User: The target is a type II toxin-antitoxin system ParD family antitoxin from Cyanobacteriota.

Target sequence: MINITLKQEQETFIQEKLNSGEYNNIDEIITEALLLLEQKDKHYQQWVKETQDKLNIGIEQLNAGQGINSEIVINRLKNKYHTLIK

Starting minibinder: MKKVVKHILKLSSEGKNASEVLYEASKKARKEFKKLYKKYAKKRPSEAKEMEAFIKLAKKAEKVAKNLVKSGIKDPSENLFVLLDQFISFN

Modelled complex:
């Protein structure tokens, strides 16, 4: 069993969430917070691993003379991300 | 990381090649990750190791891309260029 003591500001925040009607009880608030925290931890670790793998493979490809045409990759980038600027 | 996207698209419109784009994006990402570390590493000590890794990976990508630009190599490897997707998608 885990017991916690909340700071006054944490109690106020929780009460505001209950009063908003978004949550039926404190258990729902805690469950959502823990899910968000777990998702964030896994996201950081996964991002690091994926980035490290791509960097290592990309260096090996470069050393093997496996470059990709600049015009092609820049056009792919423009097409993929042009909507994020709006 | 919307600042990184804006910077990349500006460089593309200026006719910069893929190695130049990768260099500038990696440099911008390194700066943004340093800001993240300064703001949150003490508040979130369990994540500090990953935040350090963000900076280290962006710095290495920046160094690799800088060497490509210096060498006149316009065409990075596909997985090096895909690093831009990693920097852009970071949240």
């Amino acid at each position: 069993m885990i017991n916690i003591t909340l700071k006054q500001e944490q109690e106020t925040f929780i009460q505001e969430k209950l009063n908003s009607g978004e949550y039926n009880n404190i258990d729902e608030i805690i469950t959502e917070a823990l899910l968000l925290l777990e998702q964030k931890d896994k996201h950081y670790q996964q991002w690091v691993k994926e980035t490290q793998d791509k960097l290592n493979i990309g260096i090996e490809q470069l050393n093997a003379g496996q470059g990709i045409n600049s015009e092609i990759v820049i056009n792919r980038l423009k097409n993929k991300y042009h909507t994020l600027i709006k | 990381m919307k600042k990184v996207v804006k910077h990349i698209l500006k460089l593309s419109s200026e006719g910069k090649n893929a190695s130049e784009v990768l260099y500038e994006a990696s440099k911008k990402a390194r700066k943004e990750f340093k800001k993240l570390y300064k703001k949150y590493a003490k508040k979130r000590p369990s994540e500090a190791k990953e935040m350090e890794a963000f900076i280290k990976l962006a710095k290495k990508a920046e160094k690799v891309a800088k060497n490509l630009v210096k060498s006149g190599i316009k065409d990075p490897s596909e997985n090096l260029f895909v690093l831009l997707d990693q920097f852009i998608s970071f949240n």

Advisor: Every structure, gain, loss and neutral result here is a computational estimate, not a measurement.

User: What does tryptophan in place of the binder's Asn91 do?

Advisor: This terminal residue only grazes target His43 and Tyr44. Predicted binding is essentially unchanged, so the starting design remains the current lead. Tryptophan finds no lasting partner, which probably explains the indifference.

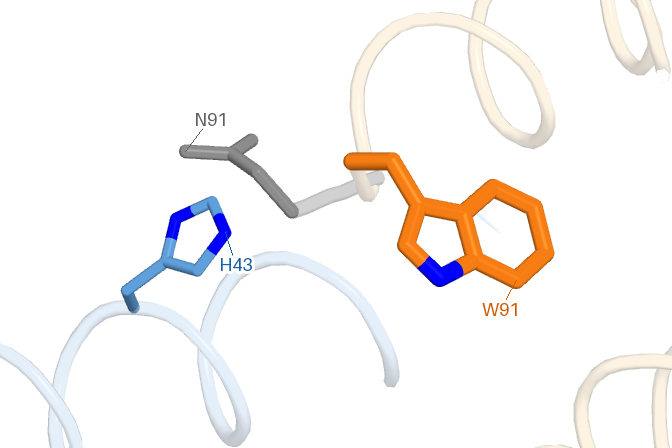
Tryptophan in place of Asn91 near target His43, with the old side chain gray, the new one orange and target residues blue. The close-ups each come from a single predicted structure, whose polar contacts are dashed; a bond that most other predictions lack is treated as absent in the text.

User: And tryptophan in place of Leu9, with phenylalanine in place of Asp85?

Advisor: Leu9, in helix 1, rests against target Lys78 and Ile85; Asp85, in helix 4, forms a salt bridge with target Lys80 and hydrogen-bonds to Tyr81. The variant underperforms badly in silico, with no reliable bound arrangement. Crowding or lost polar bonds could be responsible.

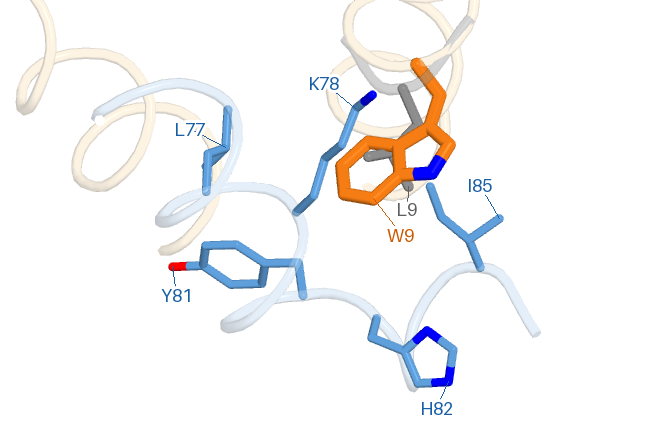
Tryptophan in place of Leu9, with target Lys78, Tyr81 and Ile85.

User: What about prolines in place of Phe54 and Phe90?

Advisor: Both rings contact target Tyr44 and Trp47, and Phe54, in helix 3, also reaches Val48. Binding is expected to stay about level, and the pair is not kept. The prolines touch only Trp47, while binder Val5 and Leu9 gain target Tyr81, perhaps compensating.

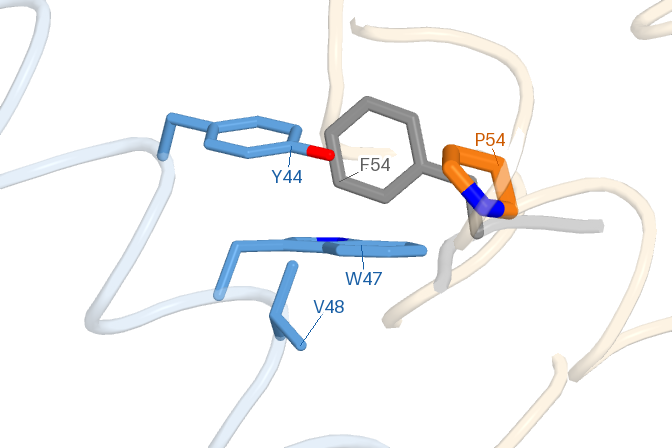
Proline in place of Phe54, with target Tyr44, Trp47 and Val48.

User: Lysine in place of Glu78?

Advisor: Glu78, in helix 4, lies against target Ile68 and pairs with Arg76. The replacement is predicted to diminish binding sharply. No dependable complex emerges, plausibly because reversing the charge turns attraction into repulsion.

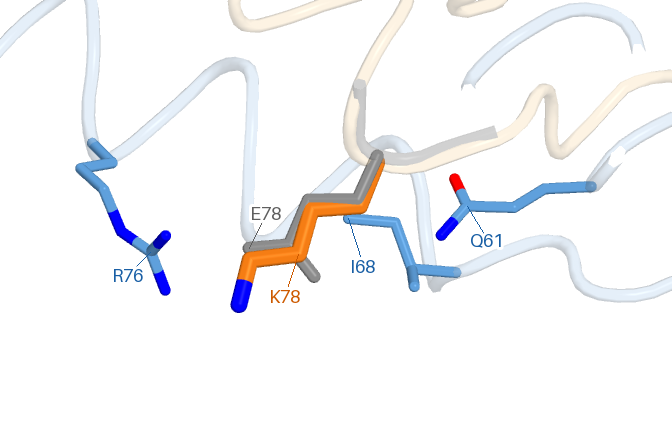
Lysine in place of Glu78, with target Gln61, Ile68 and Arg76.

User: How does serine in place of Leu57 fare?

Advisor: Leu57, in helix 3, nestles against target Val48, Thr51 and Gln52. This variant is expected to be a much weaker binder and cannot be placed with confidence. Serine is probably too small and polar to fill that space.

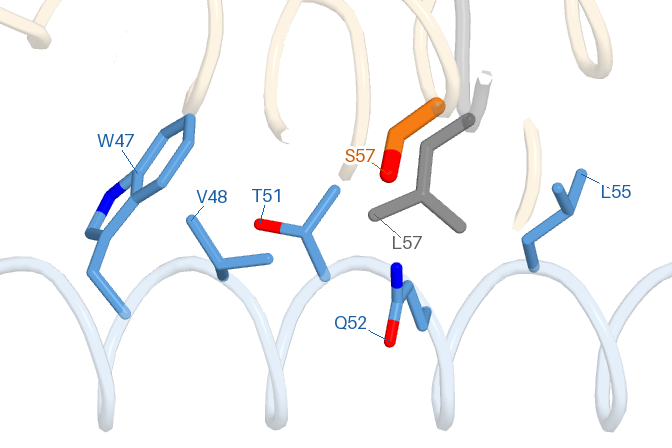
Serine in place of Leu57, with target Val48, Thr51 and Gln52.

User: Lysine in place of Arg44?

Advisor: This loop arginine sits near target Lys40, another positive charge. The variant underperforms in silico. Lysine makes no persistent contact, and the contacts leave the decline unexplained.

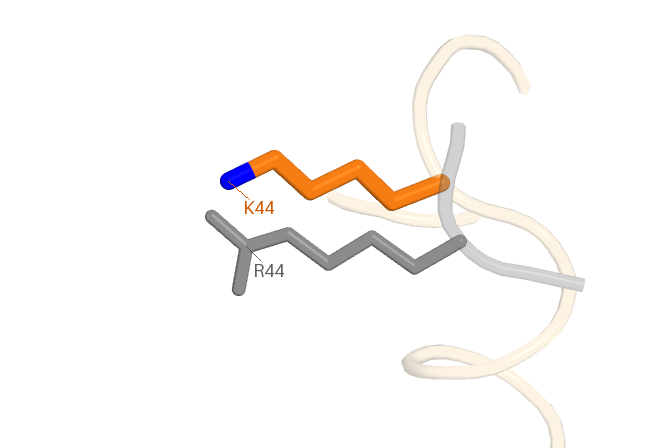
Lysine in place of Arg44, with the old binder overlaid on the new pose and no target residue close enough to draw.

User: Arginine in place of Glu50?

Advisor: Glu50, in helix 3, leans on target Tyr44. The replacement is predicted to boost binding, making this variant the current lead. Arginine keeps that contact and adds a salt bridge to target Asp41, which seems to outweigh repulsion from nearby Lys40.

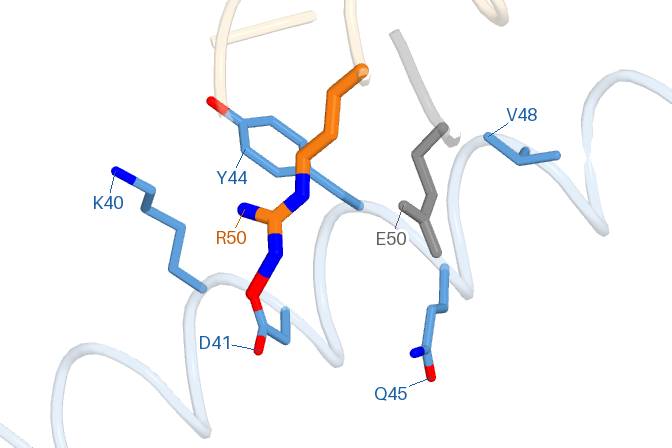
Arginine in place of Glu50, with target Lys40, Asp41 and Tyr44.

User: What about glutamine in place of Lys74 and tryptophan in place of Asp85?

Advisor: Lys74, in a loop, hydrogen-bonds through its backbone to target Ser70, while Asp85 engages target Lys80 and Tyr81. A weaker binder than the current lead is expected. Glutamine preserves the backbone bond; tryptophan trades polar bonds for packing against target Leu77, Lys80 and Leu84. That trade may be costly, though either replacement could contribute.

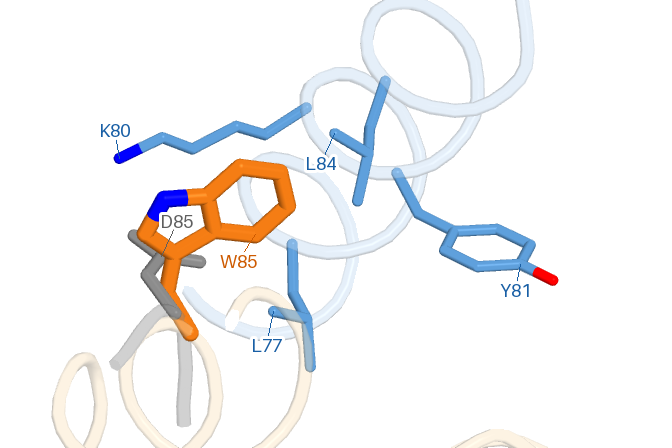
Tryptophan in place of Asp85, with target Leu77, Lys80, Tyr81 and Leu84.

User: Arginine in place of Gln86?

Advisor: Gln86, in helix 4, contacts target Trp47 and Lys54 and hydrogen-bonds to Thr51. Arginine is predicted to diminish binding. It gains a salt bridge to target Glu50 but loses a backbone hydrogen bond to Trp47, suggesting the longer side chain fits less well.

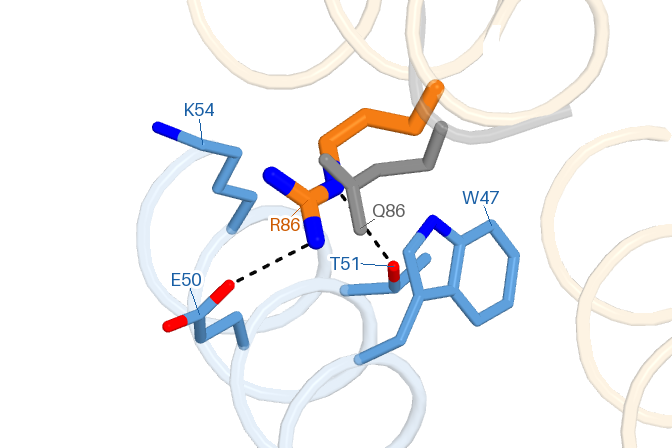
Arginine in place of Gln86, with target Trp47, Glu50, Thr51 and Lys54.

User: Alanine in place of Lys74, together with tyrosine in place of Leu84?

Advisor: Lys74 has its backbone bond to target Ser70, and Leu84, in helix 4, just brushes target Leu77. In silico, the pair underperforms. The bond survives and tyrosine settles against Leu77, but binder Asp85 loses its packing with target Tyr81. Neither replacement can be singled out.

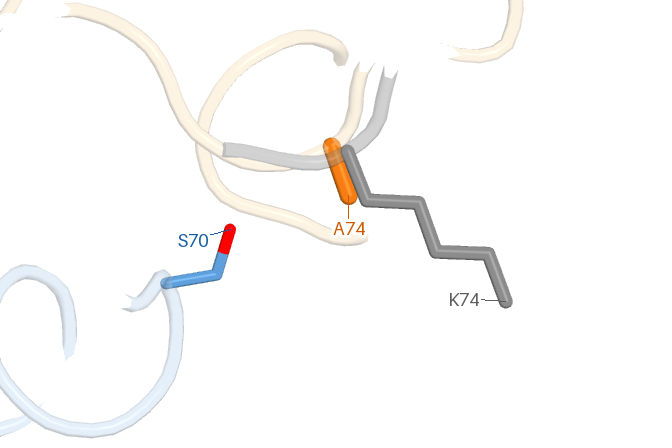
Alanine in place of Lys74, with target Ser70.

User: And tyrosine in place of Lys74, alone?

Advisor: Again, the existing contact is the backbone bond to target Ser70. The variant is expected to be a weaker binder, although that bond persists. Since every variant lacking this lysine falls behind, its side chain may matter in a way the contacts do not reveal.

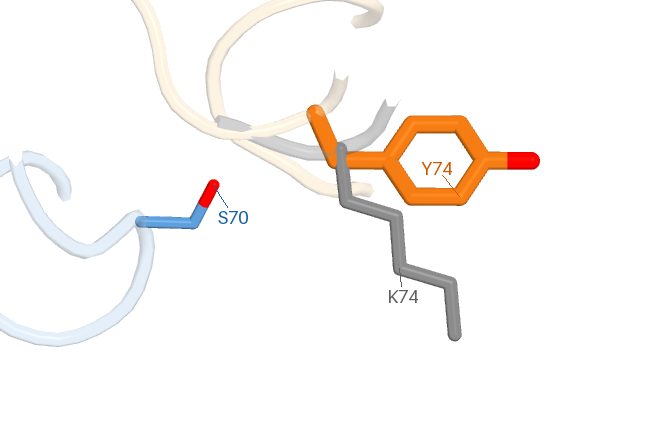
Tyrosine in place of Lys74, with target Ser70.

User: What happens with isoleucine in place of Ser12 and glutamate in place of Val82?

Advisor: Ser12, in helix 1, scarcely reaches target Ile74 and Lys78; Val82, in helix 4, touches target Lys54. This variant outperforms the current lead in silico and takes over. Isoleucine packs against Ile74 and Lys78, and glutamate adds a salt bridge to Lys54. Fuller packing, charge pairing or both may help.

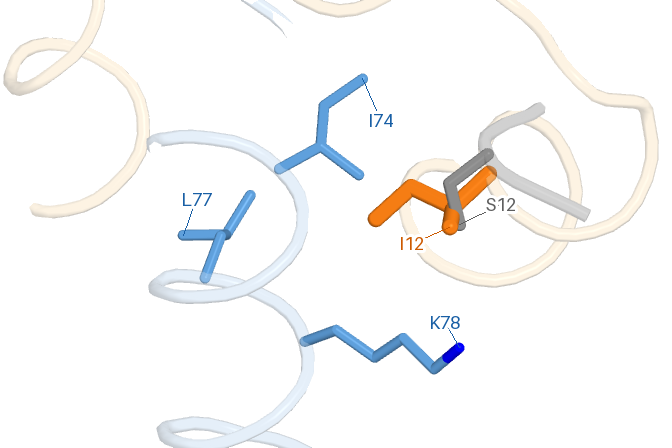
Isoleucine in place of Ser12, with target Ile74, Leu77 and Lys78.

User: Glutamate in place of Asp75?

Advisor: This loop aspartate lies along target Gly67, Ile68 and Asn69 and hydrogen-bonds to the backbone of Ser70. The replacement is predicted to diminish binding. Glutamate keeps the bond but shifts off Gly67, and binder Ala18 and Phe81 lose target Ile74. The extra length may nudge the surfaces apart.

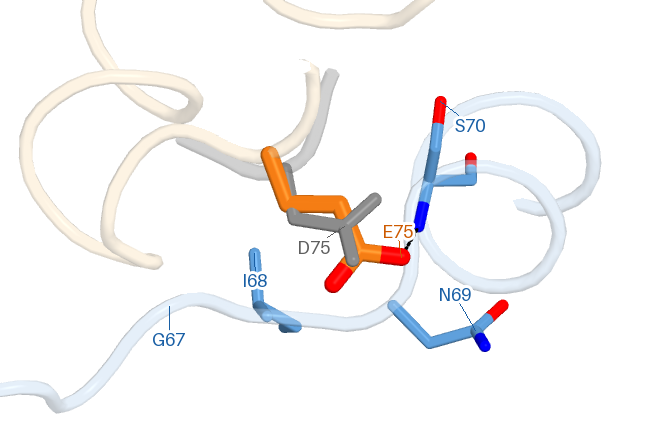
Glutamate in place of Asp75, with target Gly67 through Ser70.

User: How about glutamate in place of Val64 and phenylalanine in place of Leu68?

Advisor: These helix 3 residues meet target Ile59 and Leu62, respectively. A far weaker binder is expected. Both contacts remain, but charge against a nonpolar residue, a bulkier ring, or both may spoil the fit.

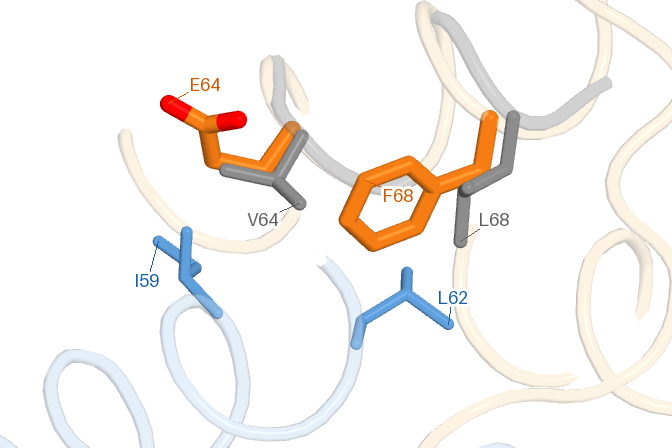
Glutamate in place of Val64 and phenylalanine in place of Leu68, with target Ile59 and Leu62.

User: Arginine in place of Leu57?

Advisor: The leucine sits against target Val48, Thr51 and Gln52. The variant underperforms by a wide margin in silico. Arginine hydrogen-bonds to Thr51 and Gln52 and reaches target Trp47, but loses Val48. Taken with the serine result, this suggests the site prefers a medium-sized hydrophobic residue.

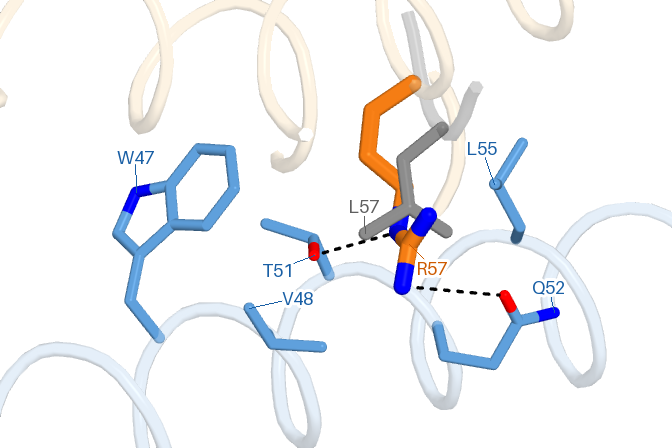
Arginine in place of Leu57, with target Trp47, Val48, Thr51 and Gln52.

User: What does proline in place of Phe54 do by itself?

Advisor: The ring spans target Tyr44, Trp47 and Val48. Proline is predicted to boost binding and joins the current lead. It touches only Trp47, and binder Arg50 loses its salt bridge, while binder Val5 and Ile8 gain target Tyr81 and Leu77. Proline can bend a helix, so it may reseat the binder. The earlier neutral variant also replaced Phe90 and lacked the replacements kept since; either difference could matter.

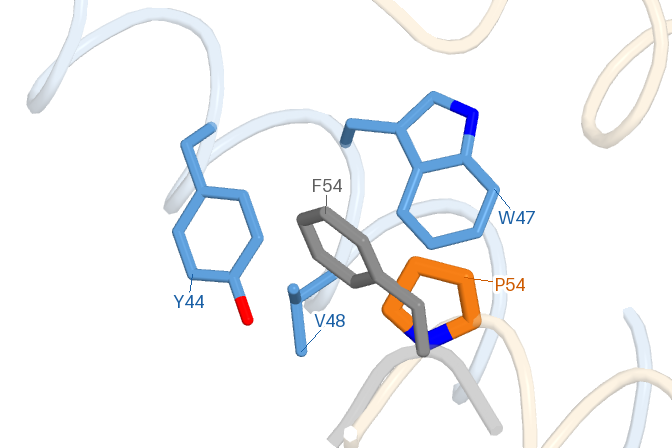
Proline in place of Phe54, with target Tyr44, Trp47 and Val48.

User: Arginine in place of Lys6?

Advisor: Lys6, in helix 1, has no stable partner on the target. Predicted binding hardly moves, and the current lead stands. Arginine finds no partner either, consistent with a peripheral position.

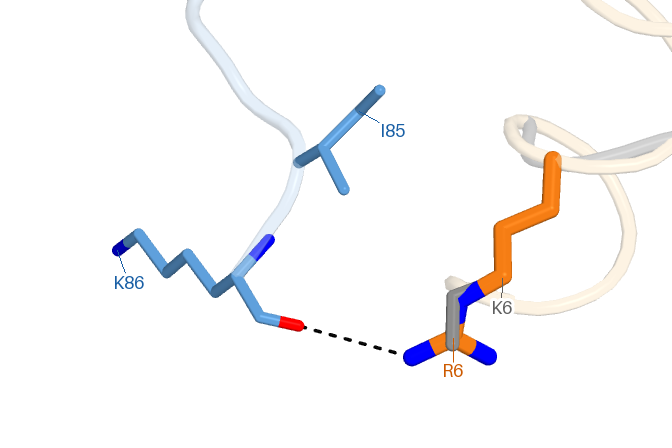
Arginine in place of Lys6, with target Ile85 and Lys86.

User: Phenylalanine in place of Leu83?

Advisor: Leu83, in helix 4, fits against target Thr51, Lys54 and Leu55. This variant underperforms in silico. The ring keeps those partners, but binder Asn79 loses target Lys54 and binder Asp75 loses target Gly67, so its bulk may disturb the surrounding fit.

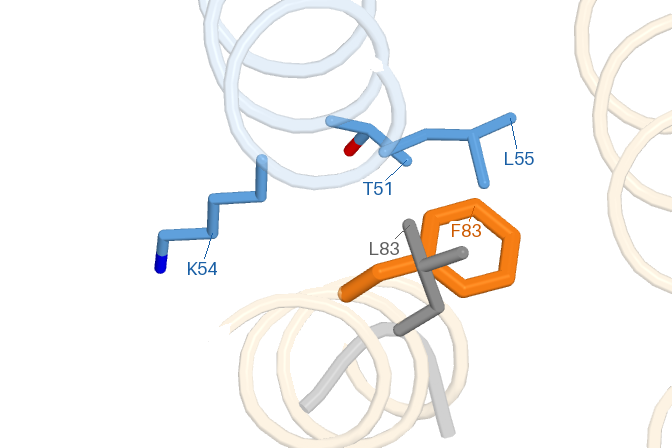
Phenylalanine in place of Leu83, with target Thr51, Lys54 and Leu55.

User: Isoleucine in place of Val5?

Advisor: Val5, in helix 1, contacts target Tyr81 and Ile85. The variant is expected to bind about equally well and is not kept. Isoleucine retains Tyr81 and exchanges Ile85 for target Leu84, apparently an even trade.

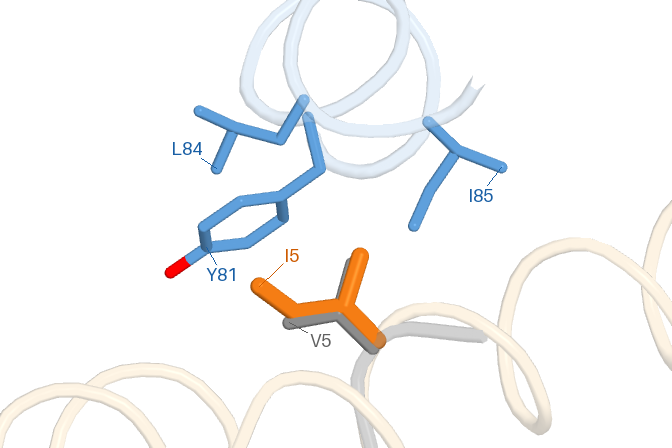
Isoleucine in place of Val5, with target Tyr81, Leu84 and Ile85.

User: Which design is best overall?

Advisor: It carries isoleucine in place of Ser12, arginine in place of Glu50, proline in place of Phe54 and glutamate in place of Val82. It far outperforms the starting design in silico, with a confidently predicted interface.

Final sequence: MKKVVKHILKLISEGKNASEVLYEASKKARKEFKKLYKKYAKKRPSEAKRMEAPIKLAKKAEKVAKNLVKSGIKDPSENLFELLDQFISFN

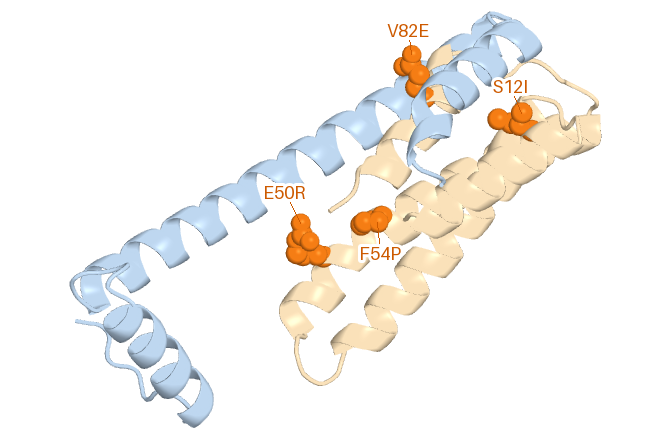
The final complex, with the target pale blue, the binder pale orange and side chains that differ from the start as orange spheres.

User: What does this target want from a binder?

Advisor: The predictions favor moderately sized hydrophobic side chains along the target helix from Trp47 to Leu62, supplied by binder Leu57, Leu83 and, judged only together, Val64 and Leu68. Proline at binder position 54 suits target Trp47 in the final background.

Among polar contacts, they favor binder Glu78 against target Arg76, the short Asp75 beside the target's loop, Gln86 at target Thr51, and probably Asp85 at target Lys80 and Tyr81. Arginine is preferred to glutamate at binder position 50. Binder Ile12 and Glu82 are favored as a pair, offering packing at target Ile74 and a negative charge at target Lys54.

On the binder, the predictions argue against serine or arginine at 57, charge reversal at 78, larger side chains at 75, 83 or 86, and replacing Arg44 or Lys74. An added hydrogen bond or salt bridge does not by itself ensure stronger predicted binding.